# Side chains at a nanobody interface with an ANR family regulator

The surface covered by this nanobody lies on an ANR family transcriptional regulator. It runs across a helical face of mixed aromatic and charged residues and continues along a lysine-rich strand near the C-terminus. All structures and binding outcomes described here were computed, not measured in a laboratory.

Target sequence: MRQKFLAFDRACETAAEAERTRLFFKAAQYWRTGYHLAPCKSDADWCFARADYCFKAAIDTGAIKVKKQE

Starting nanobody: QVQLQESGGGLVQPGGSLRLSCAASGFVDFDPIMYWVRQAPEKGLEWVSTIKEDGGSPYYKDSVKGRFTVSRDNAKNTLYLQMNSLKPEDAAQYYCAKFVDEEYDGDDDDDGDLYRGQGTQVTVSS

Predicted starting complex, target first:
Amino acid sequence: MRQKFLAFDRACETAAEAERTRLFFKAAQYWRTGYHLAPCKSDADWCFARADYCFKAAIDTGAIKVKKQE
Amino acid sequence: QVQLQESGGGLVQPGGSLRLSCAASGFVDFDPIMYWVRQAPEKGLEWVSTIKEDGGSPYYKDSVKGRFTVSRDNAKNTLYLQMNSLKPEDAAQYYCAKFVDEEYDGDDDDDGDLYRGQGTQVTVSS
Repeated sequence: MRQKFLAFDRACETAAEAERTRLFFKAAQYWRTGYHLAPCKSDADWCFARADYCFKAAIDTGAIKVKKQE
Repeated sequence: QVQLQESGGGLVQPGGSLRLSCAASGFVDFDPIMYWVRQAPEKGLEWVSTIKEDGGSPYYKDSVKGRFTVSRDNAKNTLYLQMNSLKPEDAAQYYCAKFVDEEYDGDDDDDGDLYRGQGTQVTVSS
């Protein structure tokens, strides 16, 4: 329980920092991590919305590349 | 090798339909958030649809709303994209995709790759 709260807080803090610095691919990854770790539905919904926004922003800025899985 | 495998692409006429499938092979599990993305030759990557683990409230790119339906069958570890009323502008390589789990390391380089399969080609011609 306590360790899950710390992991959730760290994921969200990292995501927010990445987003503030316009690292949208990194932000989307950590908002998605926050979505998975969220302690309640409202936190999960918030993280999902941020992950979705950042993912689309990452596509728009060309930060996501299509490469084969290796 | 462990990978996502897209299938179901092909050649159709405008107005036609295709159903794409995405299956996890080996030990790959779907993520709580899965995406469909597409890329036409010599064009950038384009988001098509987002779906959550419970299948509820999928999101769609405006140009495909009402024509495409995304779904997932978690028991079969399979993601679907039903494409109706296909248009020439829908022609592309289609990928199902997810994020990999990575630690943020403070790097100011925002380049990254989605975890995705080989893709399946959708061609629309009259």

Residues are numbered sequentially along each chain, without an antibody numbering scheme. Each design was made from, and compared with, the best one so far, called the baseline.

## 1. Y104E

With Y104E in CDR3, the binder was predicted to bind about as well as the baseline, and the edit was not kept. Tyr104 had rested against target Thr14, Lys26 and Tyr30, with a backbone hydrogen bond to Tyr30. Glutamate only grazed Tyr30, which suggests that the ring's contacts had contributed little.

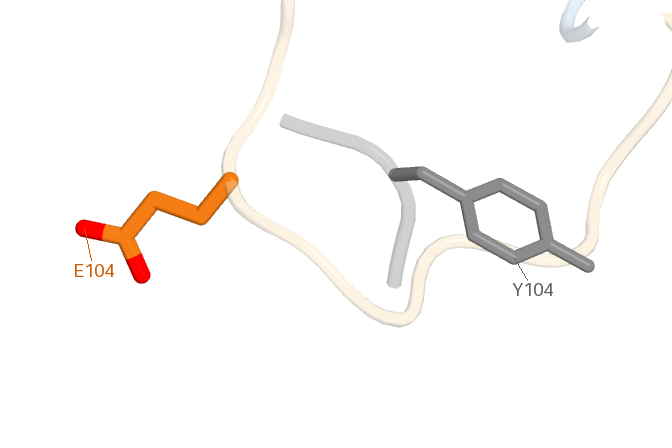
Y104E, with the old binder laid onto the new pose, the old side chain gray and the new one orange; target residues, blue in close-ups, are too distant to appear here. These views use one predicted model apiece and draw its polar contacts as dashes; the text counts only contacts that most of the models share.

## 2. K52I

The computed affinity with K52I, in CDR2, trailed that of the baseline, so lysine stayed. Both side chains lay against target Phe48, but binder Tyr59 lost its contact with target Asp52. A short, branched hydrocarbon may be a poor substitute here for lysine's reach and positive charge.

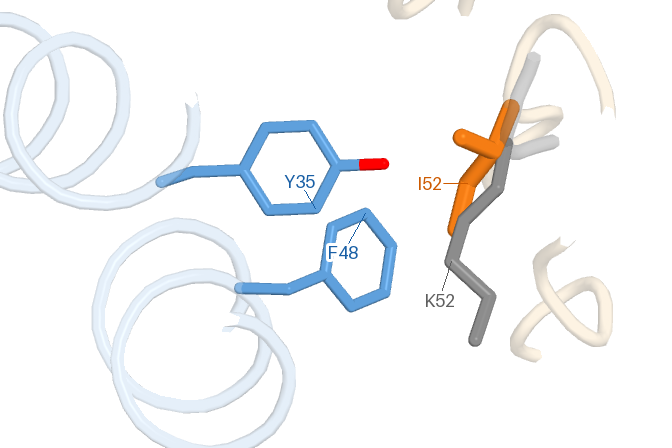
K52I beside target Tyr35 and Phe48.

## 3. Y115H

The CDR3 variant Y115H seemed, in the model, to bind about as strongly as the baseline and was set aside. Tyr115 had touched target Gln69, whereas histidine found no stable partner, and binder Tyr104 also left target Thr14. Neither contact appeared essential.

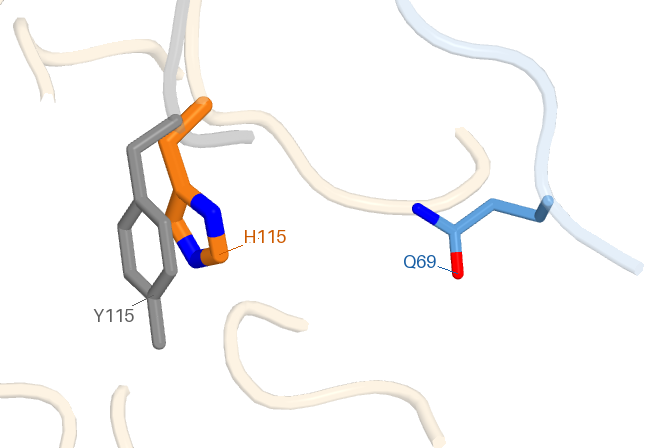
Y115H with target Gln69.

## 4. I33W

When I33W was introduced into CDR1, the modelled complex was about as tight as before, and isoleucine remained. Tryptophan preserved the contacts with target Arg32, Tyr35 and Phe48 and also reached Ala51. Meanwhile, binder Tyr59 and Tyr104 parted from target Asp52 and Thr14, respectively. The site had room for a larger side chain, with no evident net benefit.

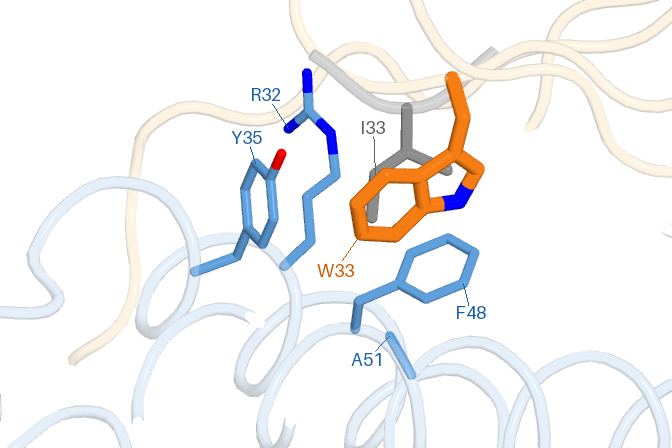
I33W among target Arg32, Tyr35, Phe48 and Ala51.

## 5. G112D

With G112D in CDR3, predicted binding held steady, leaving the baseline unchanged. Gly112 had formed backbone-to-backbone hydrogen bonds with target Ala63 and Lys65, while aspartate merely brushed Phe25, Gln29 and Lys65. Binder Asp110 also lost its hold on target Leu23 and Phe24. New packing between binder Leu114 and target Phe25 may have offset these losses.

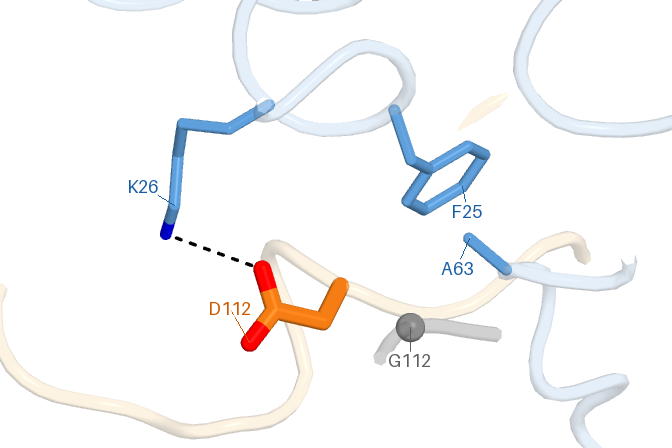
G112D near target Phe25, Lys26 and Ala63.

## 6. K52R

With K52R in CDR2, the binder was expected to bind better, and this design became the baseline. Lysine had contacted only target Phe48. Arginine kept that contact, lay against and hydrogen-bonded to target Tyr35, and formed a salt bridge with Asp45. Its flat, charged guanidinium group suits a site that combines aromatic rings with a carboxylate, and these gains apparently outweighed any repulsion from nearby target Lys41.

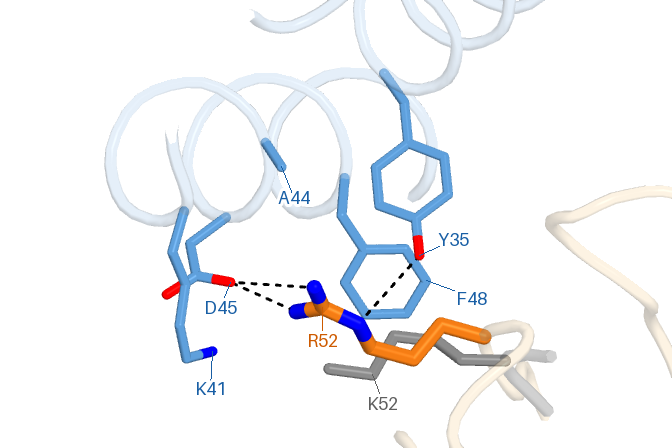
K52R with target Tyr35, Lys41, Ala44, Asp45 and Phe48.

## 7. Y35L

The predicted affinity with Y35L, in the binder's CDR1, fell below the baseline's, and the edit was dropped. Leucine touched target Phe55, as tyrosine had. Elsewhere, binder Tyr95 lost target Val66, binder Tyr59 gained target Ala49, and backbone bonding around target Lys67 rearranged. These contacts give no clear explanation, although leucine may cover a phenyl ring less well than another aromatic does.

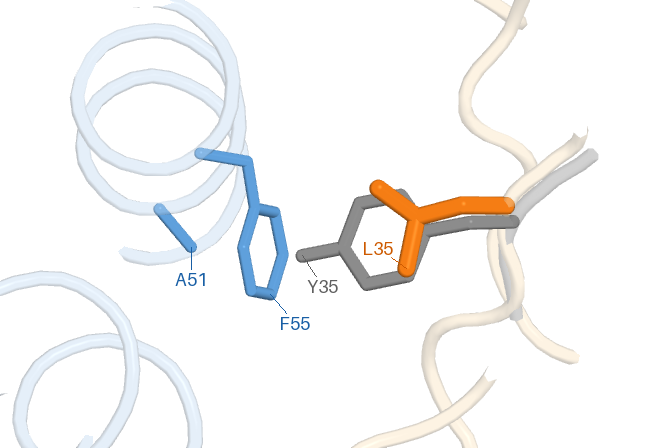
Y35L beside target Ala51 and Phe55.

## 8. R52S

The CDR2 variant R52S appeared in the model to bind far less strongly than the baseline, so arginine stayed. Serine only skimmed target His36, giving up the interactions with Tyr35, Asp45 and Phe48. The binder shifted, and its Asp31 lost a salt bridge to target Arg32. Serine was probably too short to anchor this loop against the helices.

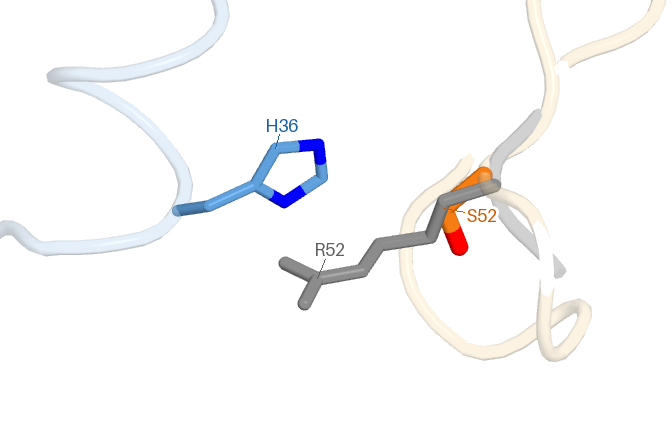
R52S near target His36, with the old binder laid onto the new pose.

## 9. Y35D

When Y35D was introduced into CDR1, the computed complex was far weaker, and the edit was discarded. Aspartate traded tyrosine's contact with target Phe55 for a salt bridge to target Arg32. The binder moved, pulling its Pro32 and Ile33 away from target Tyr35. A new ion pair apparently could not pay for the lost aromatic packing.

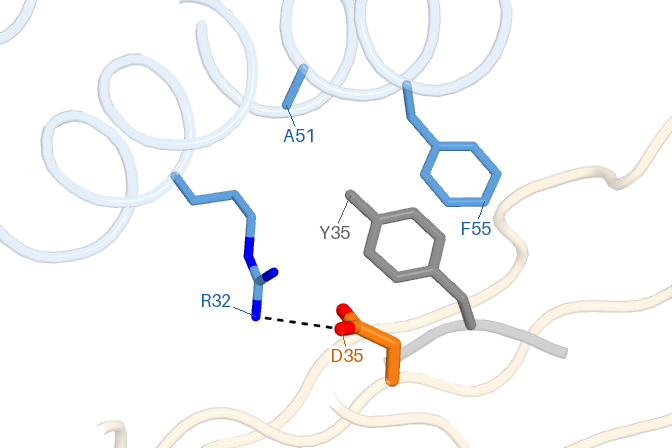
Y35D with target Arg32, Ala51 and Phe55.

## 10. V100I

V100I, in CDR3, left predicted binding level with the baseline and was not adopted. In this baseline, valine made only glancing contact with target Gln29, and isoleucine did likewise. Binder Gly112 lost its backbone hydrogen bond with target Lys65. The extra carbon seemed to have little to pack against.

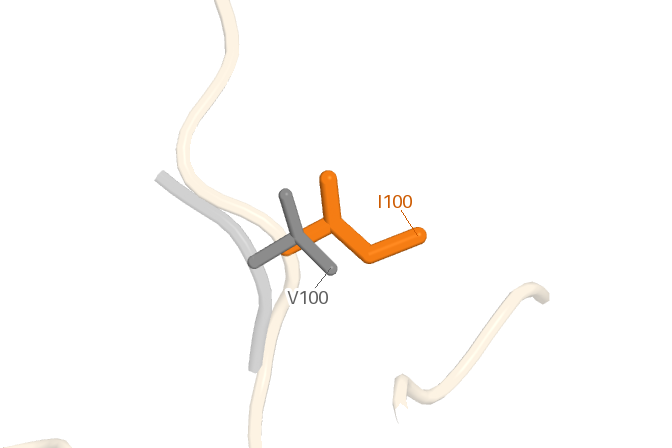
V100I, with no target residue near enough to be drawn.

## 11. R52L

With R52L in CDR2, the binder was predicted to bind far worse, and arginine was retained. No reliable binding orientation emerged, so leucine's contacts could not be assigned. Leucine can supply neither arginine's salt bridge to target Asp45 nor its hydrogen bond to target Tyr35. Together with isoleucine and serine, it pointed to a preference for a long, positively charged side chain.

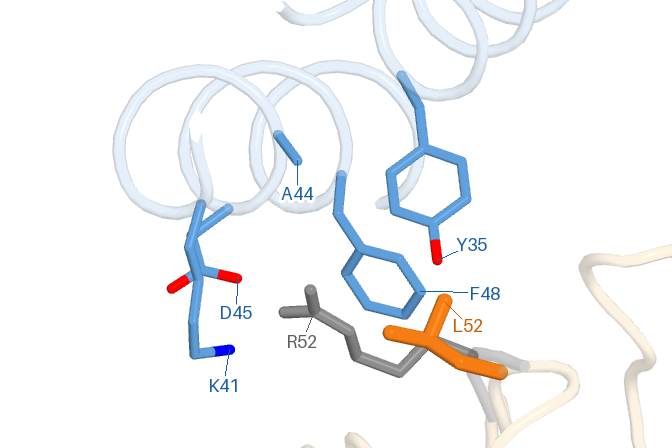
R52L with target Tyr35, Lys41, Ala44, Asp45 and Phe48.

## 12. P32D

The computed affinity with P32D, in CDR1, exceeded the baseline's, and the edit was carried forward alongside K52R. Proline had leaned on target Tyr35. Aspartate instead formed a salt bridge with target Arg32 and a hydrogen bond with His36, while neighbouring binder Asp31 lost its own bridge to Arg32.

Binder Glu53 and Gly112 also gained hydrogen bonds to target Tyr35 and Gln29, respectively, although binder Leu45 left target Val66. The benefit plausibly came from a better-placed acid and the wider polar network that accompanied it.

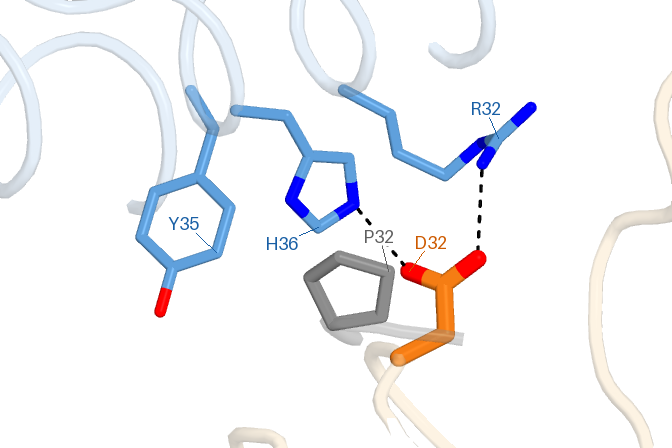
P32D beside target Arg32, Tyr35 and His36.

## 13. Y35F

The CDR1 variant Y35F was modelled as binding about as strongly as the baseline, which kept its tyrosine. Phenylalanine maintained the contact with target Phe55, and binder Leu114 picked up target Ile64. Read alongside leucine and aspartate, this result suggests that the aromatic ring mattered and the hydroxyl was dispensable.

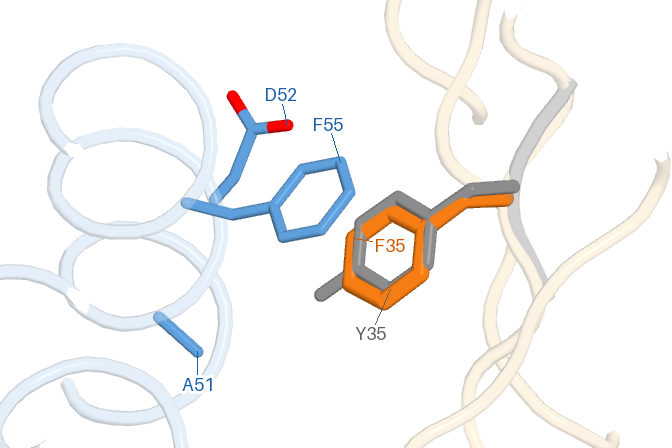
Y35F with target Ala51, Asp52 and Phe55.

## 14. D110R

When D110R was introduced into CDR3, the predicted strength of the complex was essentially unchanged, so aspartate remained. In this baseline, Asp110 only brushed target Lys26, Gln29 and Lys65, and arginine scarcely reached Tyr30. Such loose engagement probably explains why even a charge reversal was tolerated.

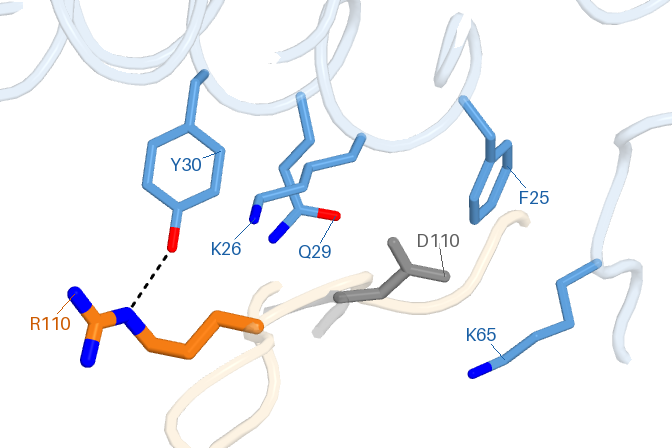
D110R near target Phe25, Lys26, Gln29, Tyr30 and Lys65.

## 15. D113S

With D113S in CDR3, predicted binding improved, and the edit joined the baseline. Aspartate had formed a salt bridge with target Lys67, whereas serine settled against Lys65. Binder Leu45 gained contact with target Ile64, while binder Arg116 left target Val66 and approached the like-charged Lys68. These mixed changes do not readily explain the gain, though a smaller residue may have let the loop fit the target strand better.

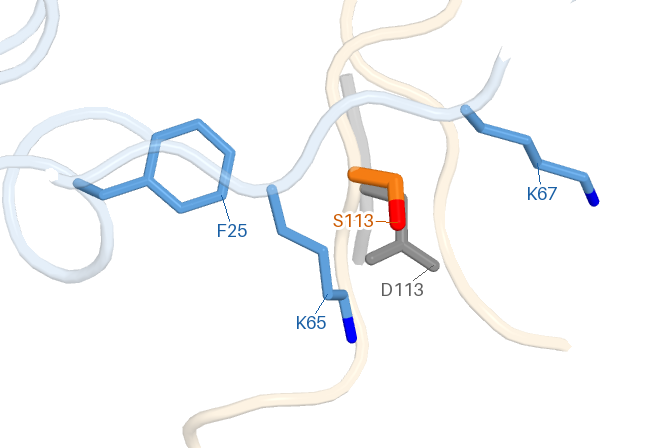
D113S with target Phe25, Lys65 and Lys67.

## 16. F99Y

With F99Y in CDR3, the binder was expected to bind worse, and phenylalanine stayed. Both rings sat among target Phe25, Ala28, Gln29, Arg32 and Phe55, and binder Lys98 even moved away from the like charge of target Arg32. The contacts therefore do not account for the loss. One possibility is the cost of burying a hydroxyl without a hydrogen-bond partner.

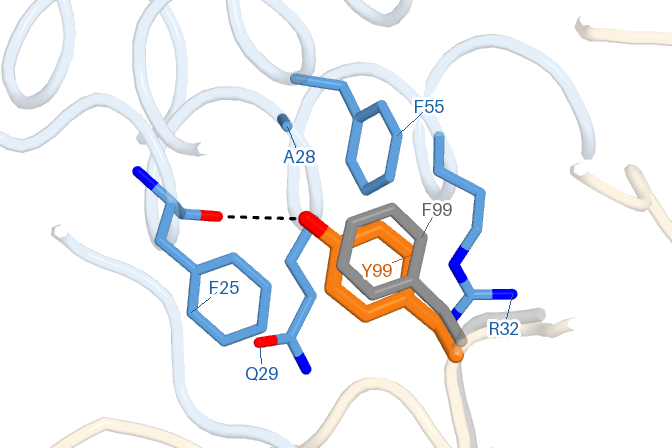
F99Y among target Phe25, Ala28, Gln29, Arg32 and Phe55.

## The highest-ranked design

Design 15, combining P32D, K52R and D113S, ranked highest and was predicted to bind far better than the starting nanobody.

Final sequence: QVQLQESGGGLVQPGGSLRLSCAASGFVDFDDIMYWVRQAPEKGLEWVSTIREDGGSPYYKDSVKGRFTVSRDNAKNTLYLQMNSLKPEDAAQYYCAKFVDEEYDGDDDDDGSLYRGQGTQVTVSS

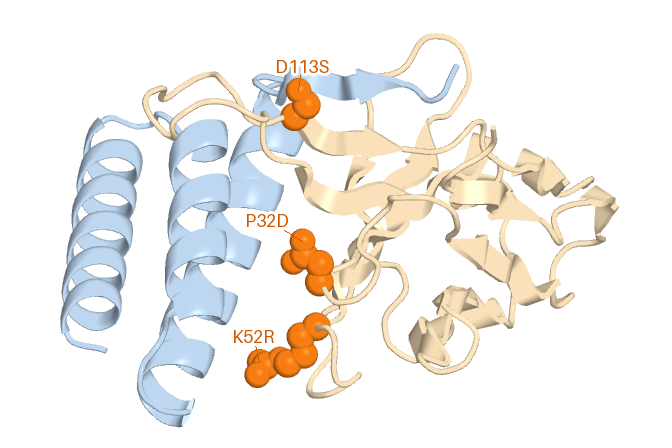
The whole final complex, with the target pale blue, the binder pale orange and the side chains that differ from the start as orange spheres.

## What this target wants from a binder

The predictions favor an aromatic centre with well-placed charges around it. At the centre, the binder does best with phenylalanine at position 99, against target Phe25 and Phe55, and with tyrosine or phenylalanine at position 35. Binder Val37 and Trp47 also surround target Phe55, although neither was varied.

Around that centre, the models prefer arginine at binder position 52, reaching target Tyr35, Phe48 and Asp45, and aspartate at binder position 32, facing target Arg32 and His36. Along the target strand, where binder Leu114 and Arg116 pair through their backbones, serine is favored over aspartate at position 113. The edits tried at binder positions 33, 100, 104, 110, 112 and 115 made little predicted difference.

The predictions argue against isoleucine, leucine or serine at binder position 52, leucine or aspartate at 35, and an added hydroxyl at 99.